Client: My target is a LAGLIDADG homing endonuclease from Lachnospiraceae: MESKKTSFWITYRDSESYPTASDAYGKWVCTFSDRSRIARICQDAVAEHIVPESKYTDADAGQCCFYLNGTDLASQERILGYLILNGVIPETVYGRLDNIPFELEQRTGGASPVPFCLDHFINLYTGEFII

My starting nanobody, numbered sequentially like the target, is: QVQLQESGGGLVQAGGSLRLSCAASGSIEGMAMLTWYRQAPGKQREWVATMLKNGVAFYASSVEGRFTLSRDNAKNTVYLQMNSLKPEDTAVYYCNLQTRRDDYWGQGTQVTVSS

Backbone model:
């Protein structure tokens, strides 16, 4: 596992199986408020081969991202189960899971597409897979 | 067991159209992703387009705007409408169905686009 610090992000990448270029490569986008906890969660996601890449804002609070191929259903199940187990997905004021987006990687000249959100795979009220 | 059968491939001139079909035998339960891939000789298989069970579809940038997924739930069939075909679209096209438990592949259908 490799790590990289830029002016804004701390990134972890699987050194053995970095993903090939694909228009289906994308990320789940979450938030955090506990830097030491999210650092461990992002590192472990890559070290345990749950995702090929993760990152978080180099700050005490910010965003965290978990990258995988959007068309790989087994990998989607693994990362979402991991995020739920670790309590990474924020809850609304009403106590349900936030409907976090899956964002495809940058297309030429545009905003990142969001083909689906968490509620495609997960019941936001129970945290159980609906697929 | 689910079995997938692709059809609709063939020879077409550049600028033409084809519609591929992927018919699934048996019931598909749970969330399924149906994906078209293609593979040209000597190249790696590449992603073309994916349809989610709820009907949402997304596409590779090389085909977006030219290819459209649709489905007929009564026939358990997903269609790939391919318009404005180019010689670089020449490949064997495979459909793939993922469920929570299993991963199914069709045998492929040849698409050849002549210049």

Where does it sit?

Consultant: It covers target T71, L73, P115, F116, H120 and F121, flanked by polar links to target D23, E77 and R107. All structures and binding effects here are computed, with nothing measured.

Client: Take binder replacements E29S and T99S. E29 has no stable partner, and T99 grazes target L73. Would you expect a looser hold?

Consultant: No, a tighter one, so this mutant becomes the template, the design to build on. S29 stays free and S99 still grazes L73, leaving the gain unexplained.

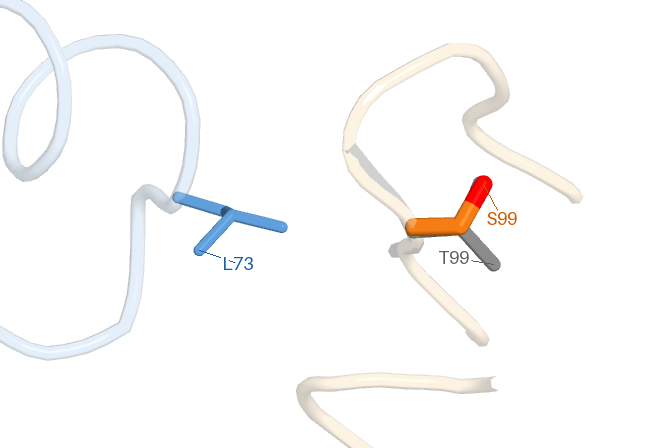
Binder T99S beside target L73, with the old side chain gray, the new one orange and the target blue. Dashes in these pictures mark polar contacts in a single prediction; some don't hold up in repeat predictions, and the text doesn't count them.

Client: Now L52Y, N54T and R100M. L52 rests on target F116 and H120, and N54 hydrogen-bonds to H120. R100 salt-bridges target E77 and lies against F129 and I131. Is this mutant predicted to bind less well than the template?

Consultant: Yes, far less well, and no reliable pose emerges. Crowding at 52 or lost polar links could contribute, but the effects cannot be separated.

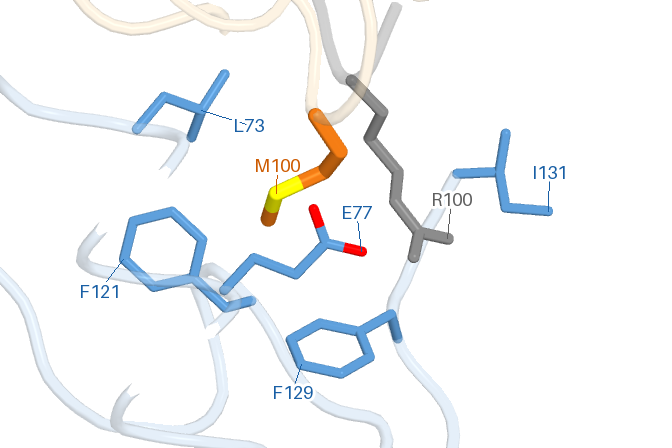
Binder R100M near target E77, F129 and I131.

Client: T35 has no regular contact, and S99 brushes target L73. Say whether T35N with S99A raises predicted binding.

Consultant: It doesn't; it lowers it sharply. N35 skims target T71 and A99 skims L73. Binder M33 leaves target L73, and binder Q98 loses its hydrogen bond to the T71 backbone, suggesting that the damage passes through neighbours.

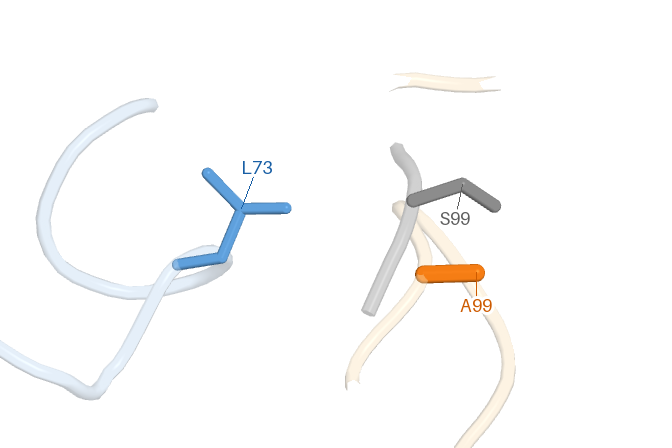
Binder S99A beside target L73.

Client: T50 leans on target T71. Q98 hydrogen-bonds to the backbone of target T71 and L73 and rests against L73. Would you expect T50N with Q98F to loosen the hold?

Consultant: Yes, greatly, with no dependable placement. A phenylalanine side chain cannot make glutamine's hydrogen bonds, a plausible cause, though T50N may share the blame.

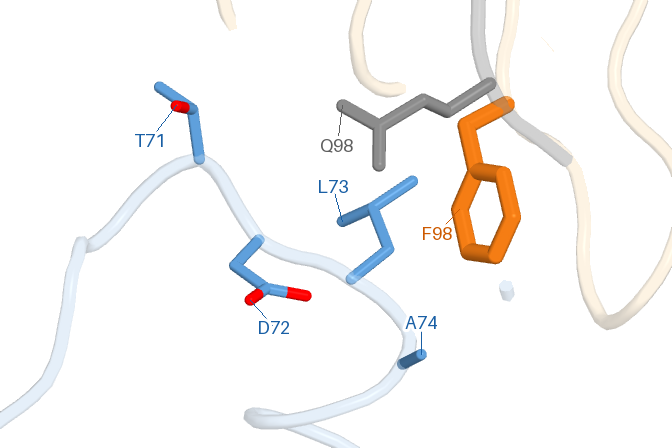
Binder Q98F near target T71, D72, L73 and A74.

Client: F58 lies against target T71, P115 and F116, while S99 just reaches L73. Is the F58R, S99D mutant predicted to bind less well than the template?

Consultant: Yes, much less well, and its pose is uncertain. Both replacements bring charge near nonpolar surface, where shedding water is probably costly.

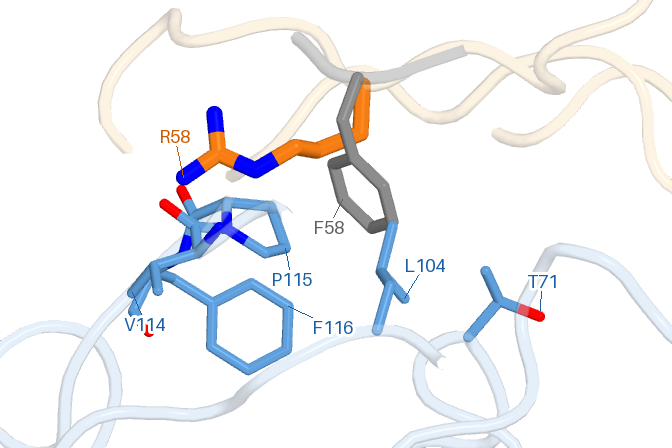
Binder F58R, laid onto the template's pose, near target T71, P115 and F116.

Client: Consider A32L, M33F, F58P and S99Y. A32 meets target L73 and I131, and M33 meets target T71, L73 and F121. F58 and S99 sit as before. Say whether these raise predicted binding.

Consultant: They don't; it falls steeply, without a trustworthy pose. Three larger side chains may crowd target L73, while proline removes an aromatic ring and may distort the binder's strand.

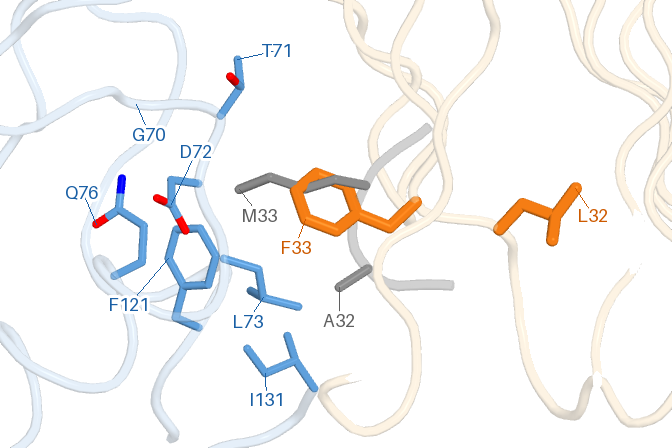
Binder M33F and A32L, laid onto the template's pose, near target T71, L73, F121 and I131.

Client: M33 spans target T71, L73 and F121, and R100 pairs with target E77. Would you expect M33V with R100V to loosen the hold?

Consultant: Yes, by a lot. The pose shifts, V33 retains only target L73, and V100 merely brushes L73, A74 and E77. Binder M31 and Y37 find new contacts, but Y37 and W47 lose target T71. Valine seems too short to do either job.

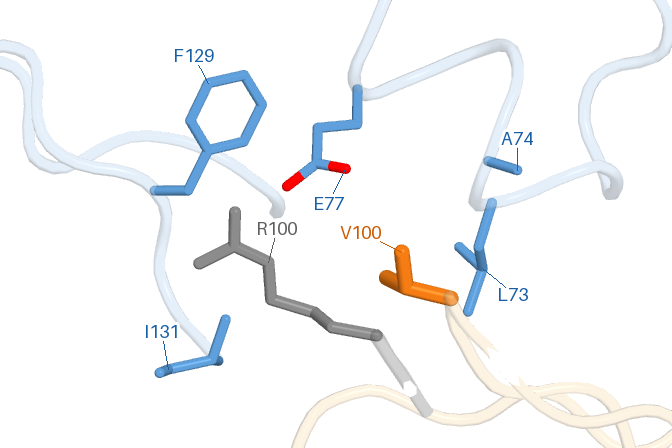
Binder R100V near target L73, A74 and E77.

Client: T35 lacks a lasting partner, and S99 lightly touches target L73. Is the T35I, S99T mutant predicted to bind less well than the template?

Consultant: Yes, less well. I35 reaches target T71, T99 still grazes L73, and binder M31 gains nonpolar contacts. However, binder Y37 loses its hydrogen bond to T71, while A32 and R100 leave target L73 and I131, respectively. The added bulk may displace more useful interactions.

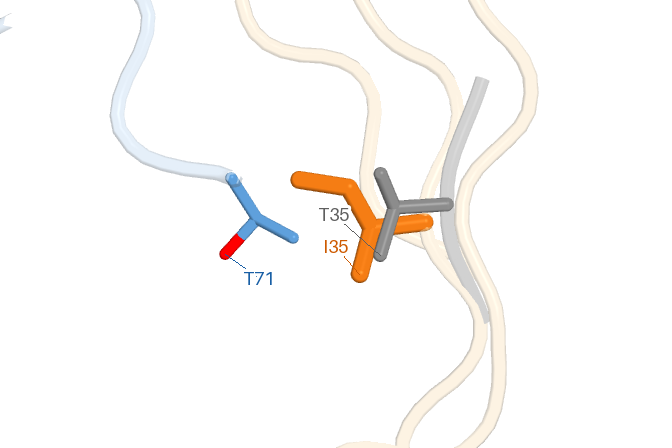
Binder T35I beside target T71.

Client: L52 sits on target F116 and H120, and R100 on target E77, F129 and I131. Say whether L52F with R100I raises predicted binding.

Consultant: It doesn't; it lowers it greatly. F52 adds target F121, but binder M33 loses that contact and T50 leaves target T71. I100 touches target L73 and E77 without a polar bond. The ring may crowd its neighbours, and isoleucine probably suits an acid poorly.

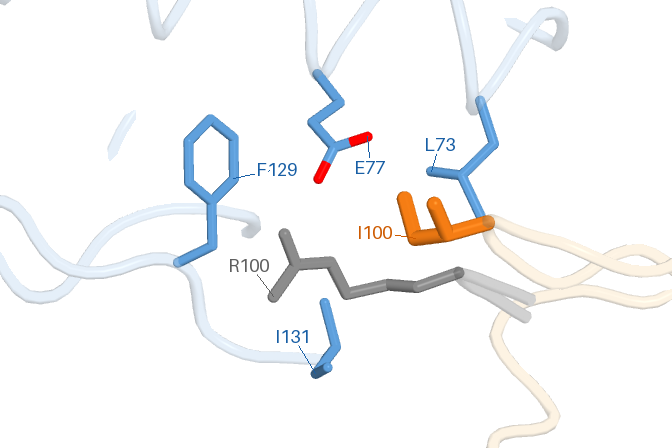
Binder R100I near target L73 and E77.

Client: A32 touches target L73 and I131, while L52 and F58 share target F116. Would you expect A32L, L52A and F58E to loosen the hold?

Consultant: Yes, severely, and no convincing pose remains. Shrinking one nonpolar side chain and charging another probably uncovers F116, though A32L may also matter.

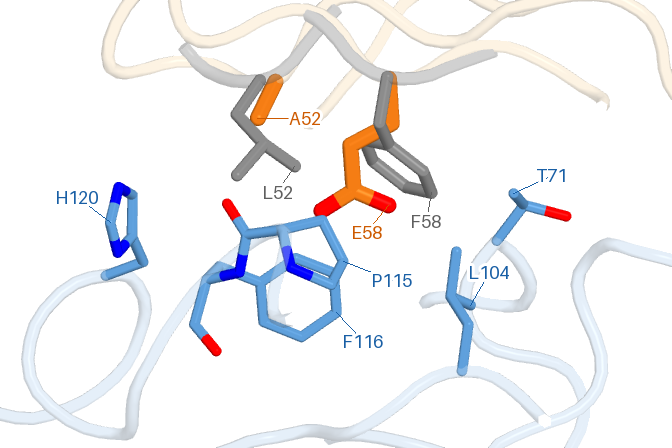
Binder F58E and L52A, laid onto the template's pose, near target P115, F116 and H120.

Client: Now A32M, T35L, F58Y and R100S. T35 is free, A32 and R100 share target I131, and F58 covers target T71, P115 and F116. Is this mutant predicted to bind less well than the template?

Consultant: Yes, less well, and in a different pose. M32 has no stable partner, L35 skims target T57, A59 and A61, and Y58 meets target S33 and A61. S100 touches target V29 and hydrogen-bonds to target E103 and the K55 backbone. Together the replacements apparently disfavor the original fit.

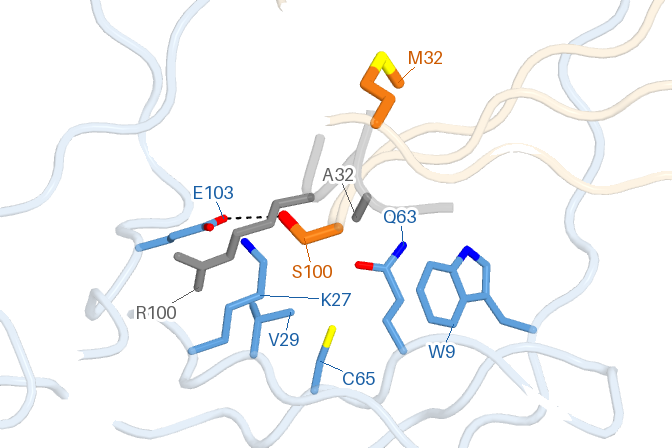
Binder R100S and A32M, with the old binder laid onto the new pose, near target W9, V29 and E103.

Client: S29 and M31 have no consistent contacts, N54 hydrogen-bonds to target H120, and R100 salt-bridges target E77. Say whether S29A, M31F, N54S and R100H raise predicted binding.

Consultant: They do, and this mutant becomes the template. A29 and F31 stay free. S54 hydrogen-bonds to H120 and nestles against it, and H100 does likewise with E77. Binder L52 gains target F121, and binder V56 gains H120. A closer fit there may help, though no replacement earns individual credit. The salt bridge to E77 appears dispensable.

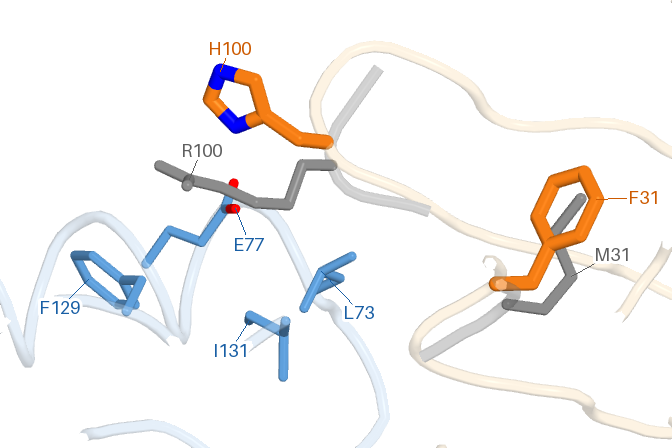
Binder R100H and M31F, shown with target L73, E77, F129 and I131.

Client: G30, D102 and D103 make no lasting contact with the target. Would you expect G30S, D102E and D103N to loosen the hold?

Consultant: No, the predicted hold tightens, and all three enter the template. The new residues find no stable partners either, so the contacts offer no explanation.

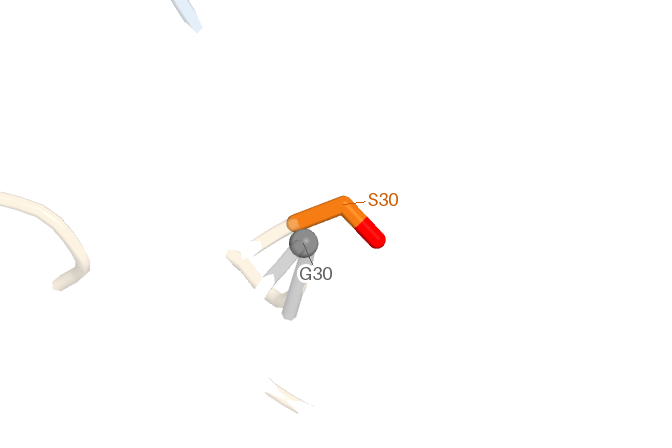
Binder G30S, with no target residue near enough to draw.

Client: F58 rests on target T71, P115 and F116, and Y59's backbone hydrogen-bonds to target R107. Is the F58W, Y59I mutant predicted to bind less well than the template?

Consultant: Yes, far less well. W58 keeps the same partners, but target R107 loses both that hydrogen bond and its salt bridge with binder E64. Either replacement might nudge this stretch of the binder out of alignment.

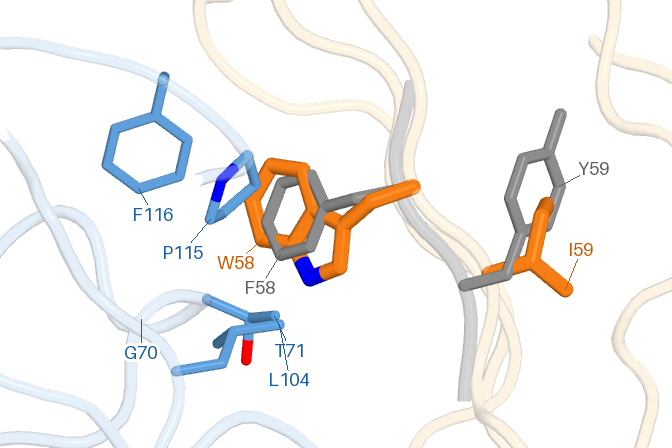
Binder F58W and Y59I, shown with target T71, P115 and F116.

Client: L52 now touches target F116, H120 and F121, and S99 grazes target L73. Say whether L52K with S99R raises predicted binding.

Consultant: It doesn't; it drops a long way. K52 hydrogen-bonds to the backbone of target P115 and lies along P115, F116 and H120, while R99 only skims L73. Binder A32 and M33 gain contacts, but S54 loses target H120 and T50 loses target T71. The new bonds probably cannot repay those losses and the cost of placing charge beside nonpolar residues.

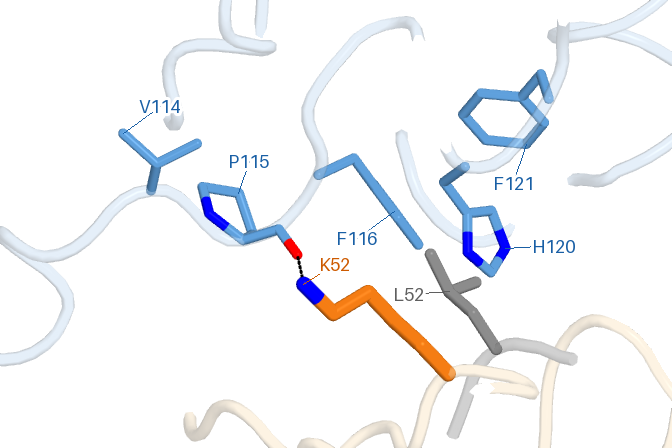
Binder L52K near target P115, F116, H120 and F121.

Client: M33 contacts target T71, D72, L73 and F121. F58 covers target T71, P115 and F116, and Y59 bonds to target R107. Would you expect M33R, F58Q and Y59V to loosen the hold?

Consultant: Yes, drastically, and the binder cannot be placed reliably. Making two central nonpolar side chains charged or polar is a likely cause, although Y59V may contribute.

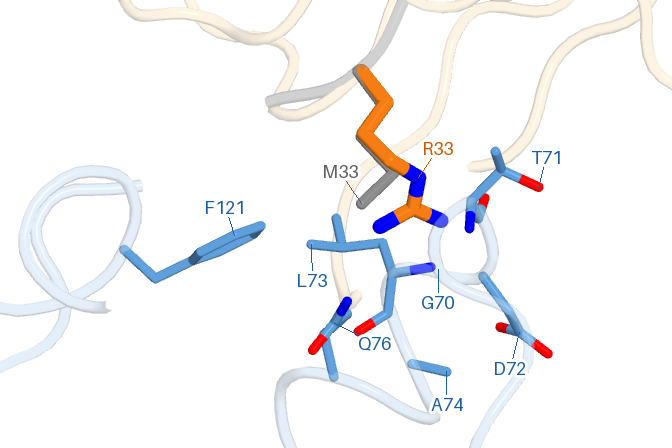
Binder M33R, laid onto the template's pose, near target T71, D72, L73 and F121.

Client: Which design comes out best overall?

Consultant: The one carrying E29A, G30S, M31F, N54S, T99S, R100H, D102E and D103N. It is predicted to bind far better than the start, with a confidently modelled interface: QVQLQESGGGLVQAGGSLRLSCAASGSIASFAMLTWYRQAPGKQREWVATMLKSGVAFYASSVEGRFTLSRDNAKNTVYLQMNSLKPEDTAVYYCNLQSHRENYWGQGTQVTVSS

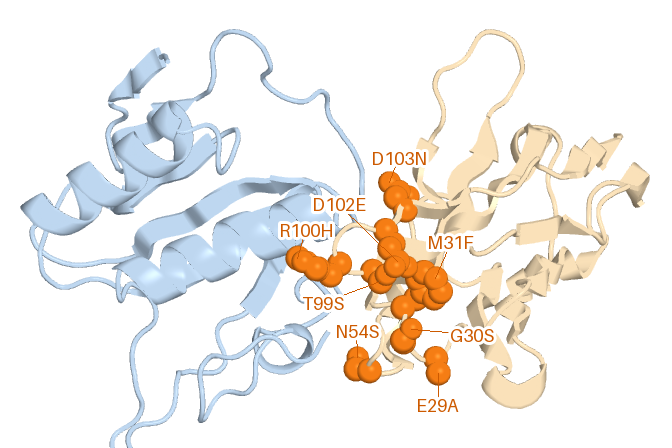
The whole final complex, with the target pale blue, the binder pale orange and side chains that differ from the start as orange spheres.

Client: So what does this target want from a binder?

Consultant: The predictions favor a nonpolar core of binder M33, L52 and F58 over target T71, L73, P115, F116 and F121, supported by binder A32, W47 and T50. Around it they favor hydrogen bonds: binder Q98 to the backbone of target T71 and L73, binder Y37 to T71, a small polar residue at 54 for target H120, and a donor such as histidine at 100 for target E77. Binder S61 holds target D23, while binder Y59 and E64 hold target R107.

They disfavor mutants that charge, shrink or enlarge the core, add bulk at 35, or make 98 or 100 nonpolar, though these replacements always come in groups. The predicted gains come with the core intact, the rim still polar, and other replacements at loop positions that scarcely meet the target.